# Shaping a nanobody against glutaredoxin

Our target is glutaredoxin from Wigglesworthia glossinidia.

Target sequence: MYIAQIYLKHSCPYCKEAKLLLKKHNIFYKEIDIELNKIYLLEMIKKSNRKTVPQIFINKKHIGGYDDLCILLKENNLFK

Starting nanobody, numbered sequentially along the chain: QVQLVETGGGLVQAGGSLRLSCAASGNISSIFVMGWFRQAPGKQRELVAAINYDGRTQYADSVKGRFTISRDNTKGSVYLQMNSLKPEDTAVYYCAADVDVDITTLEEYWGRGTQVTVSS

Predicted complex (target, then binder):
């Protein structure tokens, strides 16, 4: 199963675009709103080594931000 | 915390149909997604179909249009309707679930599998 975790802010335009792209490619996703709890921001930084949103993980692998997701989905159809 | 039991496997002629069922027990209210994987001898296990809590689905390209996944959230059950079966669909079919532990963590659970054999 292809399940993404996306660390986001709801006001972030690239976060909205990332969700749309995940839906277009039939990838299930969970939203992790970093504004709800500082722990989510700290976990994002620890797991991604990045301080900006969005940060996207697919099946526990760090994909990166919106641009990285675009590159992945253009080059691959998530294999099998 | 979650146990999965598959039923409905068996022997069927090419072009035929089977319906697989997977019953979940335990903490079924926390199941985020359920699905079916299959593994033929000497091959890697592959996704067949998945369905999340809100009814969205994933299908392998090889089964699109032939297989339909459905879910009963109240019973914690998932079903796979397999139509127009081909010999290449022969495999052990495994039910799987990803269960919410917390907002950032899913735990993976697997059934023991059920054999599907499609003869030509």
């Amino acid at each position: 199963m292809y399940i993404a975790q996306i660390y986001l802010k709801h006001s972030c335009p690239y976060c909205k675009e990332a969700k749309l792209l995940l839906k277009k490619h039939n990838i299930f996703y969970k939203e992790i709103d970093i504004e709800l709890n500082k722990i989510y921001l700290l976990e994002m930084i620890k797991k991604s080594n990045r301080k900006t949103v969005p940060q996207i993980f697919i099946n526990k692998k760090h994909i990166g931000g919106y641009d990285d997701l675009c590159i992945l989905l253009k080059e691959n159809n998530l294999f099998k | 915390q979650v146990q999965l039991v598959e039923t409905g496997g068996g022997l069927v002629q090419a072009g035929g149909s089977l319906r697989l069922s997977c019953a979940a027990s335990g903490n079924i209210s926390s199941i985020f997604v359920m699905g079916w994987f299959r593994q033929a001898p000497g091959k890697q296990r592959e996704l067949v179909a998945a369905i999340n809590y809100d009814g969205r689905t994933q299908y392998a390209d090889s089964v699109k249009g032939r297989f339909t996944i459905s879910r009963d959230n109240t019973k914690g059950s998932v079903y796979l309707q397999m139509n127009s079966l081909k010999p290449e669909d022969t495999a052990v079919y495994y039910c799987a679930a990803d269960v919410d532990v917390d907002i950032t963590t899913l735990e993976e659970y697997w059934g023991r599998g059920t054999q599907v054999t499609v003869s030509s």

Every structure and outcome here is a computed prediction rather than a measurement.

## The loops facing target F28 and K30

Binder R56, in CDR2, rests against target F28. Could R to M at position 56 boost affinity for the target?

Result: Yes, predicted binding improves, and this variant becomes the working design. M56 keeps the contact and also reaches target K23 and N26. A neutral side chain probably suits the neighborhood of that lysine better than a positive one.

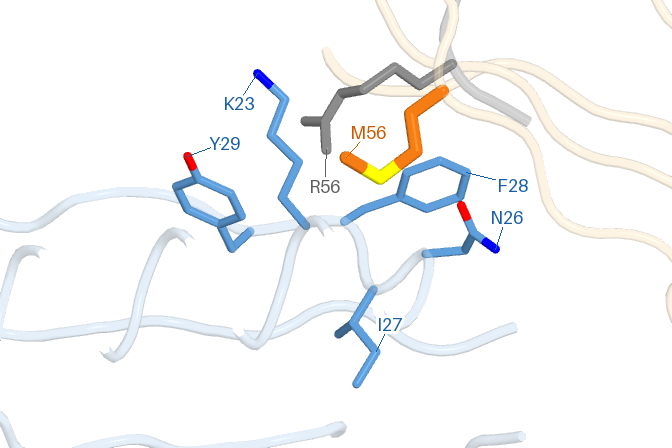
R to M at position 56, old side chain gray and new orange, with target K23, N26 and F28 in blue. In every panel, a dashed line is a polar contact in that particular model; the text counts only contacts that most of the models share.

Binder M56 has those contacts, while D98 grazes target M1 and I3, and D102 grazes target K30. Is a variant with M to R at position 56, D to E at 98 and D to G at 102 worse at binding?

Result: Yes, it is predicted to be far worse. Binder E98 meets target I3 and the G102 backbone hydrogen-bonds to target K30, but R56 sits near target K23. Repulsion may contribute, though no mutation is tested alone here.

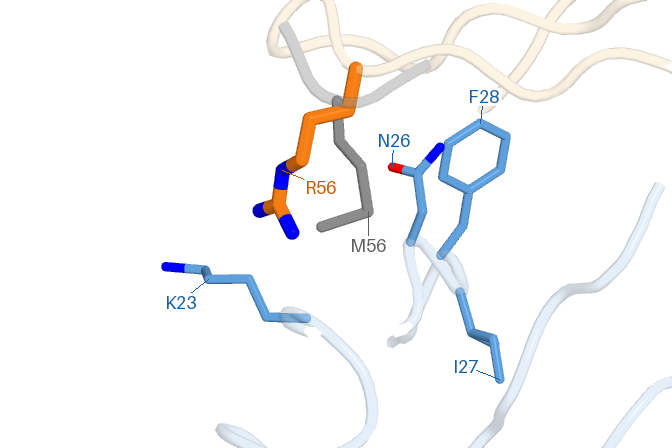
M to R at position 56, with target K23, N26 and F28.

Binder D100 forms a salt bridge with target K30, and I103 lies against target I32 and Y40. With M to G at position 56, D to E at 100 and I to Y at 103, is binding tighter or looser?

Result: Tighter, by prediction, and all three mutations enter the working design. G56 gives up most contact, and E100 keeps the salt bridge. Y103 spreads over target I32, L36 and Y40, hydrogen-bonding to the target D33 backbone and, through its own backbone, to target K30. A ring with a polar tip plausibly suits this patch, but the gain belongs to the combination.

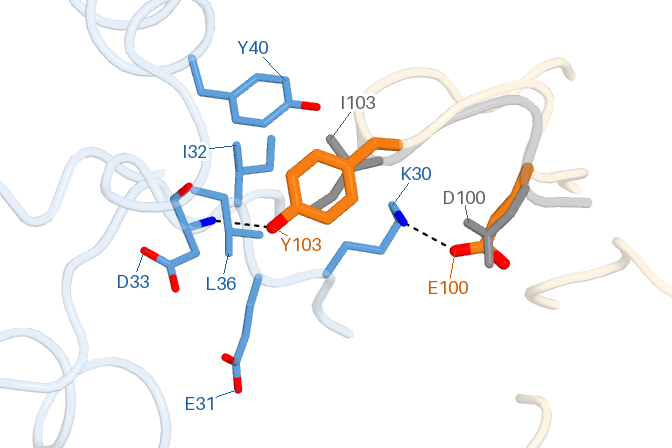
I to Y at position 103 and D to E at 100, with target K30, I32, D33, L36 and Y40.

## Around target M1, F28 and Y40

Binder G35 only brushes target M1. Could G to S at position 35 strengthen binding?

Result: No, predicted binding falls sharply. Serine adds no real contact, while binder L47 loses target Y2 and F79, and Q58 stops packing against target Y2. Even a small side chain here may shift how the nanobody sits.

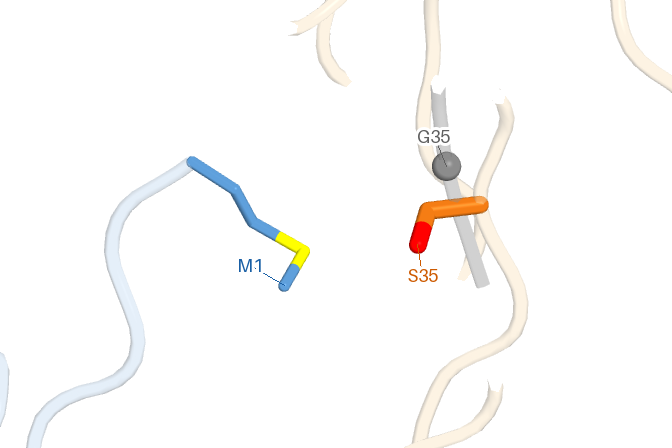
G to S at position 35, with target M1.

Binder Y103 covers target I32, L36 and Y40 and bonds to K30 and D33. Does Y to H at position 103 make a worse binder?

Result: Yes, a much worse one in the prediction. H103 touches target Y40 and hydrogen-bonds to target E43, but loses tyrosine's other contacts. The smaller, more polar ring probably cannot span the patch.

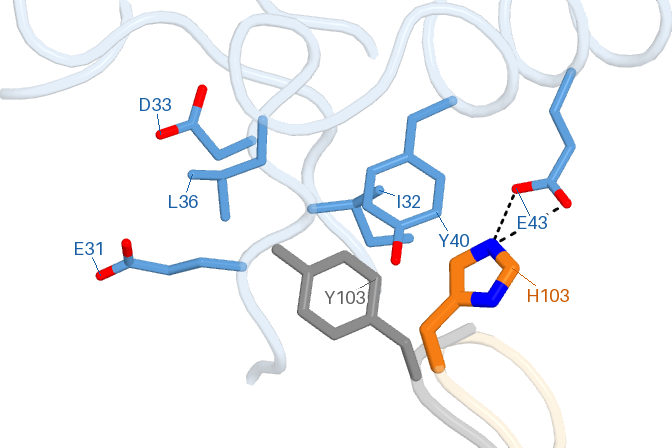
Y to H at position 103, with target I32, D33, Y40 and E43.

Binder N52 touches target F28, while Q58 hydrogen-bonds to the backbone of target Y2 and N26. Do N to F at position 52, Q to I at 58 and Y to N at 103 tighten or loosen binding?

Result: Modelled binding is far looser. No reliable bound arrangement emerges, so contacts cannot tell us which mutation is responsible.

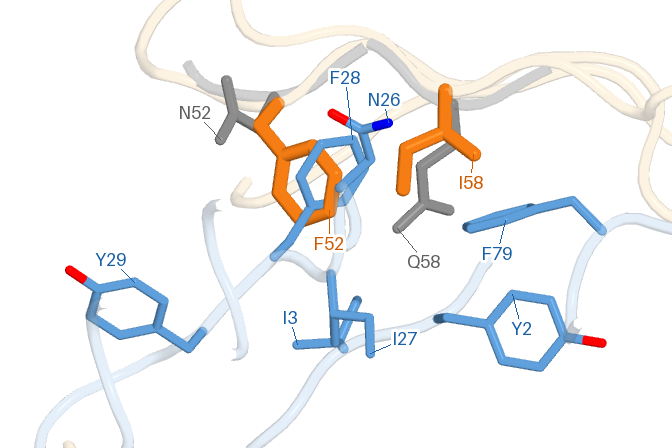
Q to I at position 58 and N to F at 52, overlaid on the working design's pose near target Y2, N26 and F28.

Binder A50 sits against target M1 and F28, and L106 against target I3 and K30. Could A to R at position 50, Y to W at 103 and L to V at 106 raise affinity?

Result: No, expected binding drops steeply, and the binder cannot be placed with confidence. Putting arginine into alanine's small hydrophobic site is one possible cause.

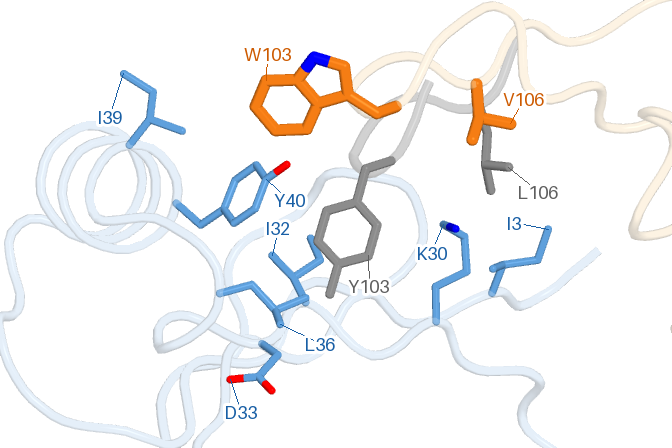
Y to W at position 103 and L to V at 106, overlaid on the working design's pose near target I3, K30 and Y40.

## Along the target's strands

Binder T105 makes only glancing contact with target Q5. Is T to I at position 105 worse for binding?

Result: Yes, it is computed to be far worse. I105 still hardly reaches the target, while binder L47 and Q58 lose contact with target F79. The local contacts do not explain the drop.

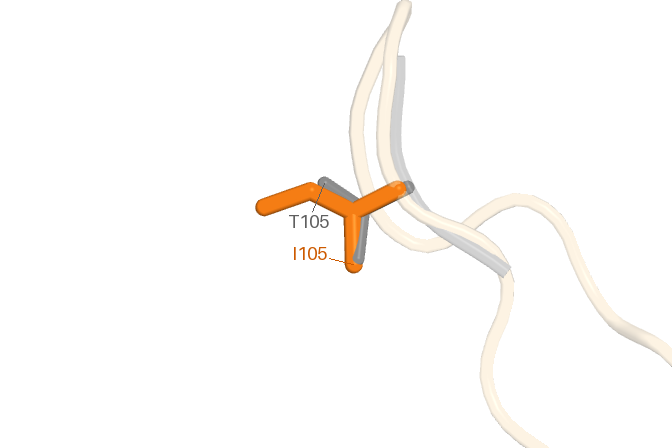
T to I at position 105, with no target residue near enough to draw.

Binder N52 leans on target F28. Does N to T at position 52 give a tighter or a looser hold?

Result: A much looser one is predicted. T52 still meets target F28, but binder L47 and Q58 lose target F79, and D61 loses its hydrogen bond to target N77. The branched side chain may nudge CDR2 and the adjoining framework.

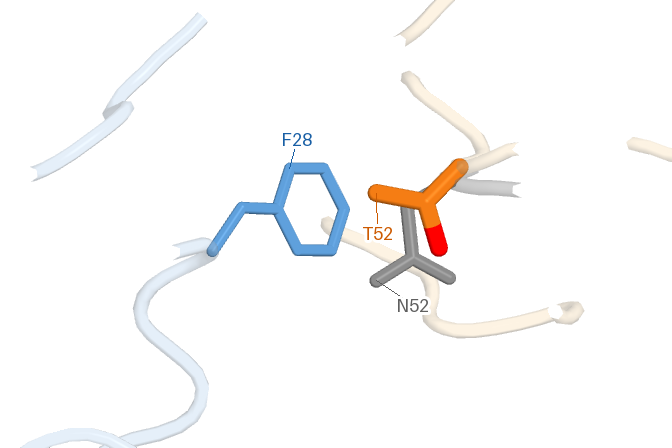
N to T at position 52, with target F28.

Binder E100 pairs with the positive charge of target K30. Could E to D at position 100 improve binding?

Result: No, predicted binding weakens. The salt bridge survives, but the binder Y103 backbone loses its hydrogen bond to target K30. Glutamate's extra carbon may let the loop make both interactions at once.

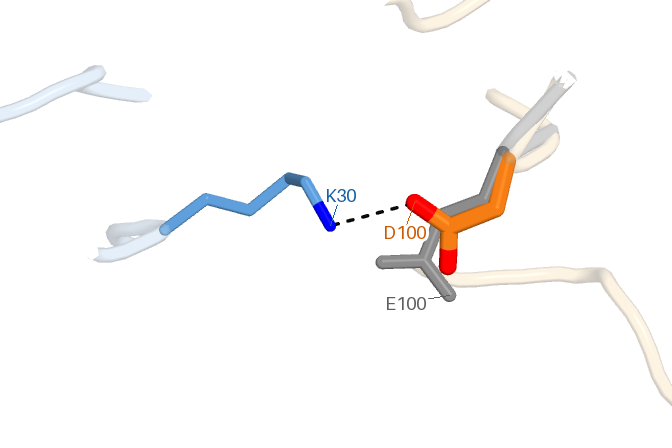
E to D at position 100, with target K30.

## From target F79 across to Y40

Binder Y59 skims target F79. Is the variant with Y to R at position 59 a worse binder?

Result: No, the two are predicted to be comparable, and the working design keeps tyrosine. R59 also just skims that residue, which may explain why such different chemistry is tolerated.

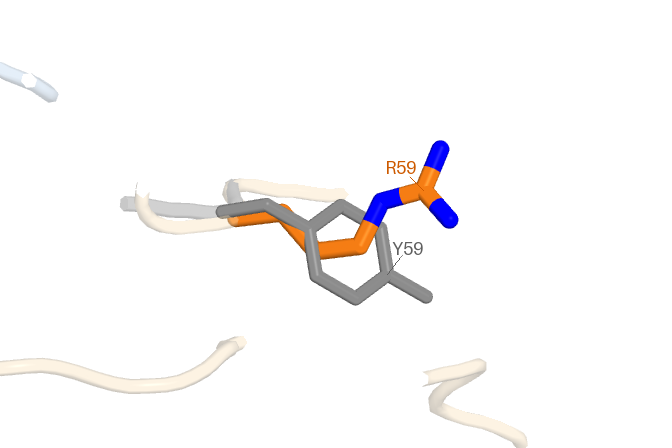
Y to R at position 59, with no target residue near enough to draw.

Besides bonding to the target backbone, binder Q58 nestles against target Y2, F28 and F79. Is binding tighter or looser after Q to V at position 58?

Result: Far looser, as modelled. V58 touches target N26 and F28 but makes neither hydrogen bond, and binder L47 loses target M1, Y2 and F79. Glutamine's amide seems to anchor this whole side.

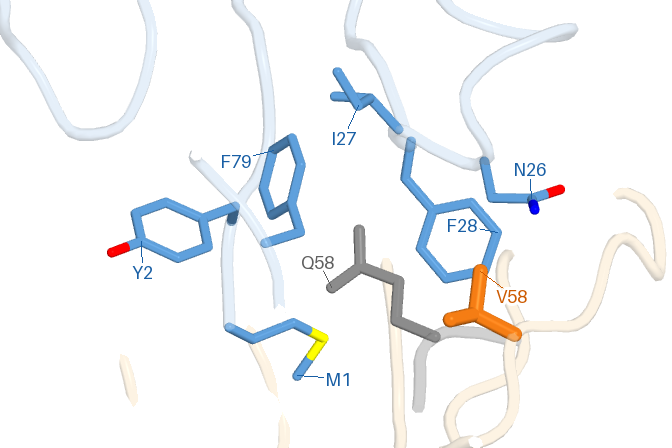
Q to V at position 58, with target Y2, N26, F28 and F79.

Binder G35 and A96 scarcely reach target M1, and Y103 lies on the patch around target I32. Could G to Y at position 35, A to M at 96 and Y to K at 103 boost affinity?

Result: No, predicted binding is greatly reduced, with no dependable placement of the binder. Crowding near target M1 and loss of the ring at binder position 103 are both plausible causes.

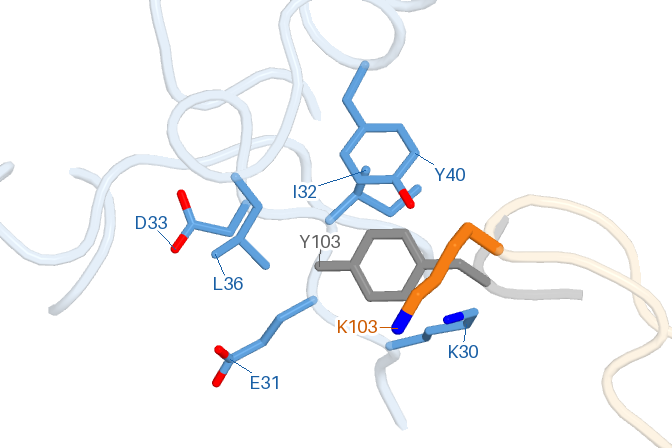
Y to K at position 103, with target K30, I32, D33 and Y40.

Binder G56 has little contact with target F28. Does G to L at position 56 make binding worse?

Result: No, predicted binding is about level, and glycine stays. L56 settles against target N26 and F28 to no evident benefit. This suggests that methionine's earlier gain comes more from removing arginine than from adding contact.

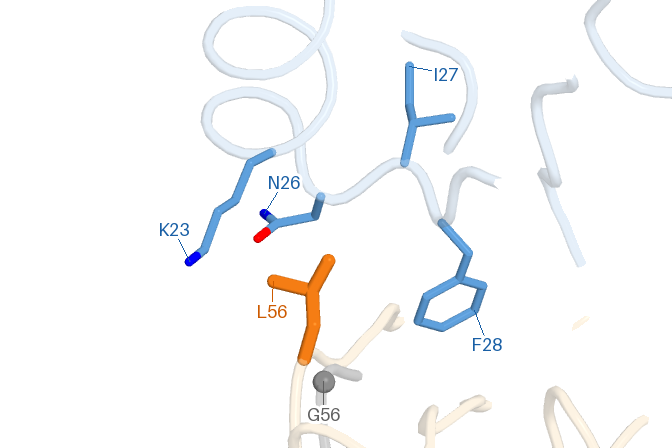
G to L at position 56, with target K23, N26 and F28.

Binder F32 and L106 both press against target I3 and K30, while Q58 holds the target backbone. Would F to W at position 32, Q to N at 58 and L to H at 106 tighten or loosen binding?

Result: They are expected to loosen it greatly. The modelled complex is too uncertain to show which mutation matters most.

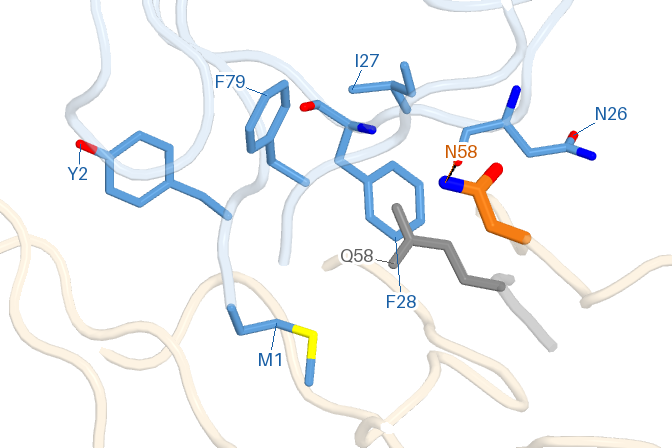
Q to N at position 58, with target Y2, N26 and F28.

## Beside target E43 and N26

Binder T104 hydrogen-bonds to target E43 and, through its backbone, to target Q5. It shares target I32 and Y40 with binder Y103, while Y59 grazes target F79. Could Y to S at position 59, Y to F at 103 and T to F at 104 strengthen binding?

Result: No, computed binding is much weaker. S59 has no steady contact. Both new rings lie against the target and the binder's backbone bonds there persist, but the side-chain bonds to target D33 and E43 vanish. The missing hydroxyls may matter, though neither is isolated.

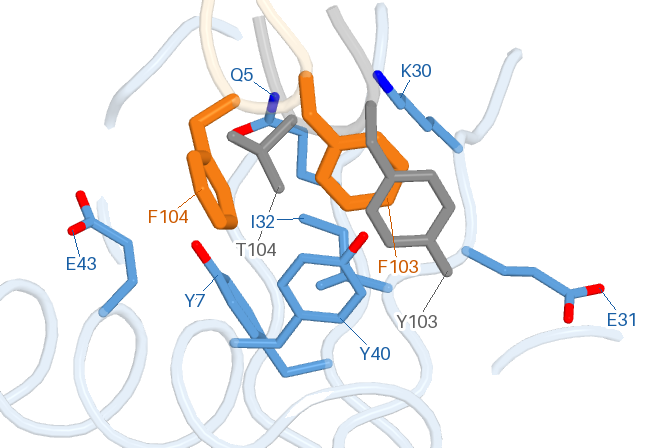
Y to F at position 103 and T to F at 104, with target Q5, I32, Y40 and E43.

Binder G56 and T57 brush target F28, and T104 bonds to target E43. Is a variant with G to V at position 56, T to F at 57 and T to M at 104 worse at binding?

Result: Yes, far worse by prediction. V56 meets target F28, F57 remains peripheral, and M104 reaches target Y7 but loses the hydrogen bond to E43. Extra packing may not compensate for that bond, though the other mutations could contribute.

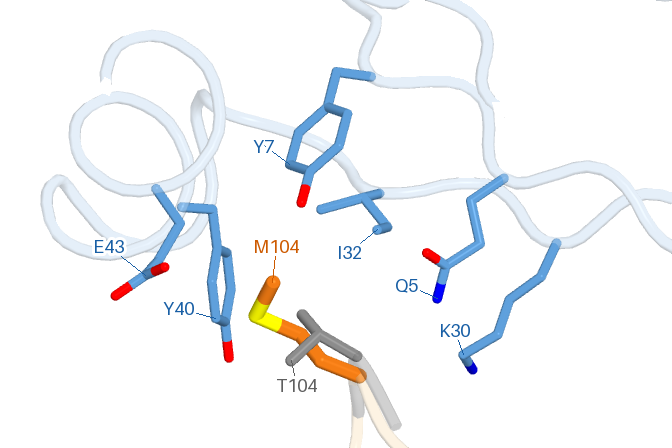
T to M at position 104, with target Q5, Y7, Y40 and E43.

Binder I51 grazes target F28, N52 rests on it, and T104 sits beside target E43. Is binding tighter or looser with I to F at position 51, N to K at 52 and T to R at 104?

Result: Much looser, the prediction says. Although arginine could in principle pair with target E43, no trustworthy arrangement appears, and the cause remains open.

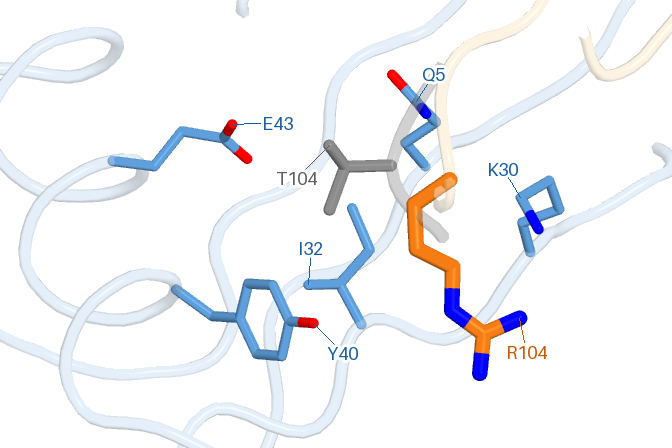
T to R at position 104, overlaid on the working design's pose near target Q5, K30 and E43.

Binder Q58 bridges the backbone of target Y2 and N26. Could Q to N at position 58, on its own, boost affinity?

Result: No, predicted binding falls a long way. N58 keeps the bond to target N26 but loses the one to Y2, and binder L47 again loses target M1, Y2 and F79. Taken with valine, this suggests that both the amide and its reach matter.

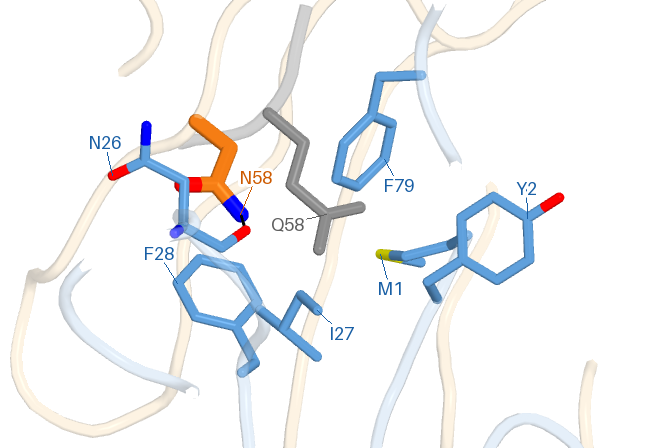
Q to N at position 58, with target M1, Y2, N26 and F79.

## The whole interface

The best design carries R to G at position 56, D to E at 100 and I to Y at 103. It is predicted to bind far better than the start, with moderate confidence in the modelled interface.

Final sequence: QVQLVETGGGLVQAGGSLRLSCAASGNISSIFVMGWFRQAPGKQRELVAAINYDGGTQYADSVKGRFTISRDNTKGSVYLQMNSLKPEDTAVYYCAADVEVDYTTLEEYWGRGTQVTVSS

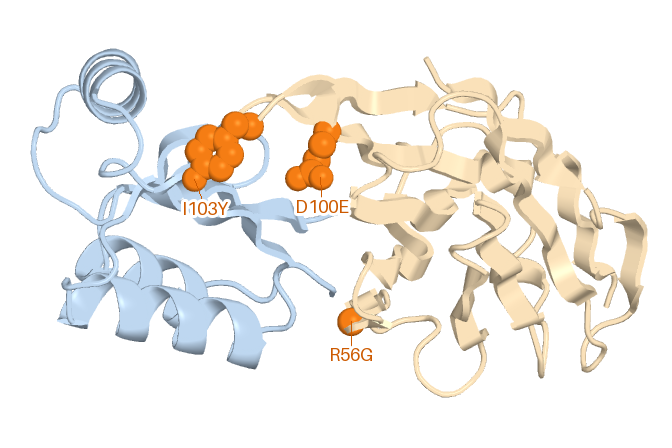
The final complex, target pale blue and binder pale orange, with side chains that differ from the start as orange spheres.

So what does this target want? The predictions favor hydrophobic coverage secured by polar groups of suitable length. Binder F32, V33, F37, L47, A50 and L106 cover the surface around target M1, I3 and F28, while glutamine at 58 ties down the target backbone. In CDR3, they favor glutamate at 100 for target K30 and tyrosine at 103 for both packing and hydrogen bonding. Threonine at 104 also looks worth keeping, although its replacements are tested only in combination.

Binder position 56 accepts glycine or leucine, and 59 accepts tyrosine or arginine. The predictions argue against placing positive charge near target K23, shortening binder Q58 or E100, and trading hydrogen bonds for bulk. They also favor keeping binder G35, N52 and T105, where single mutations prove costly despite modest direct contact.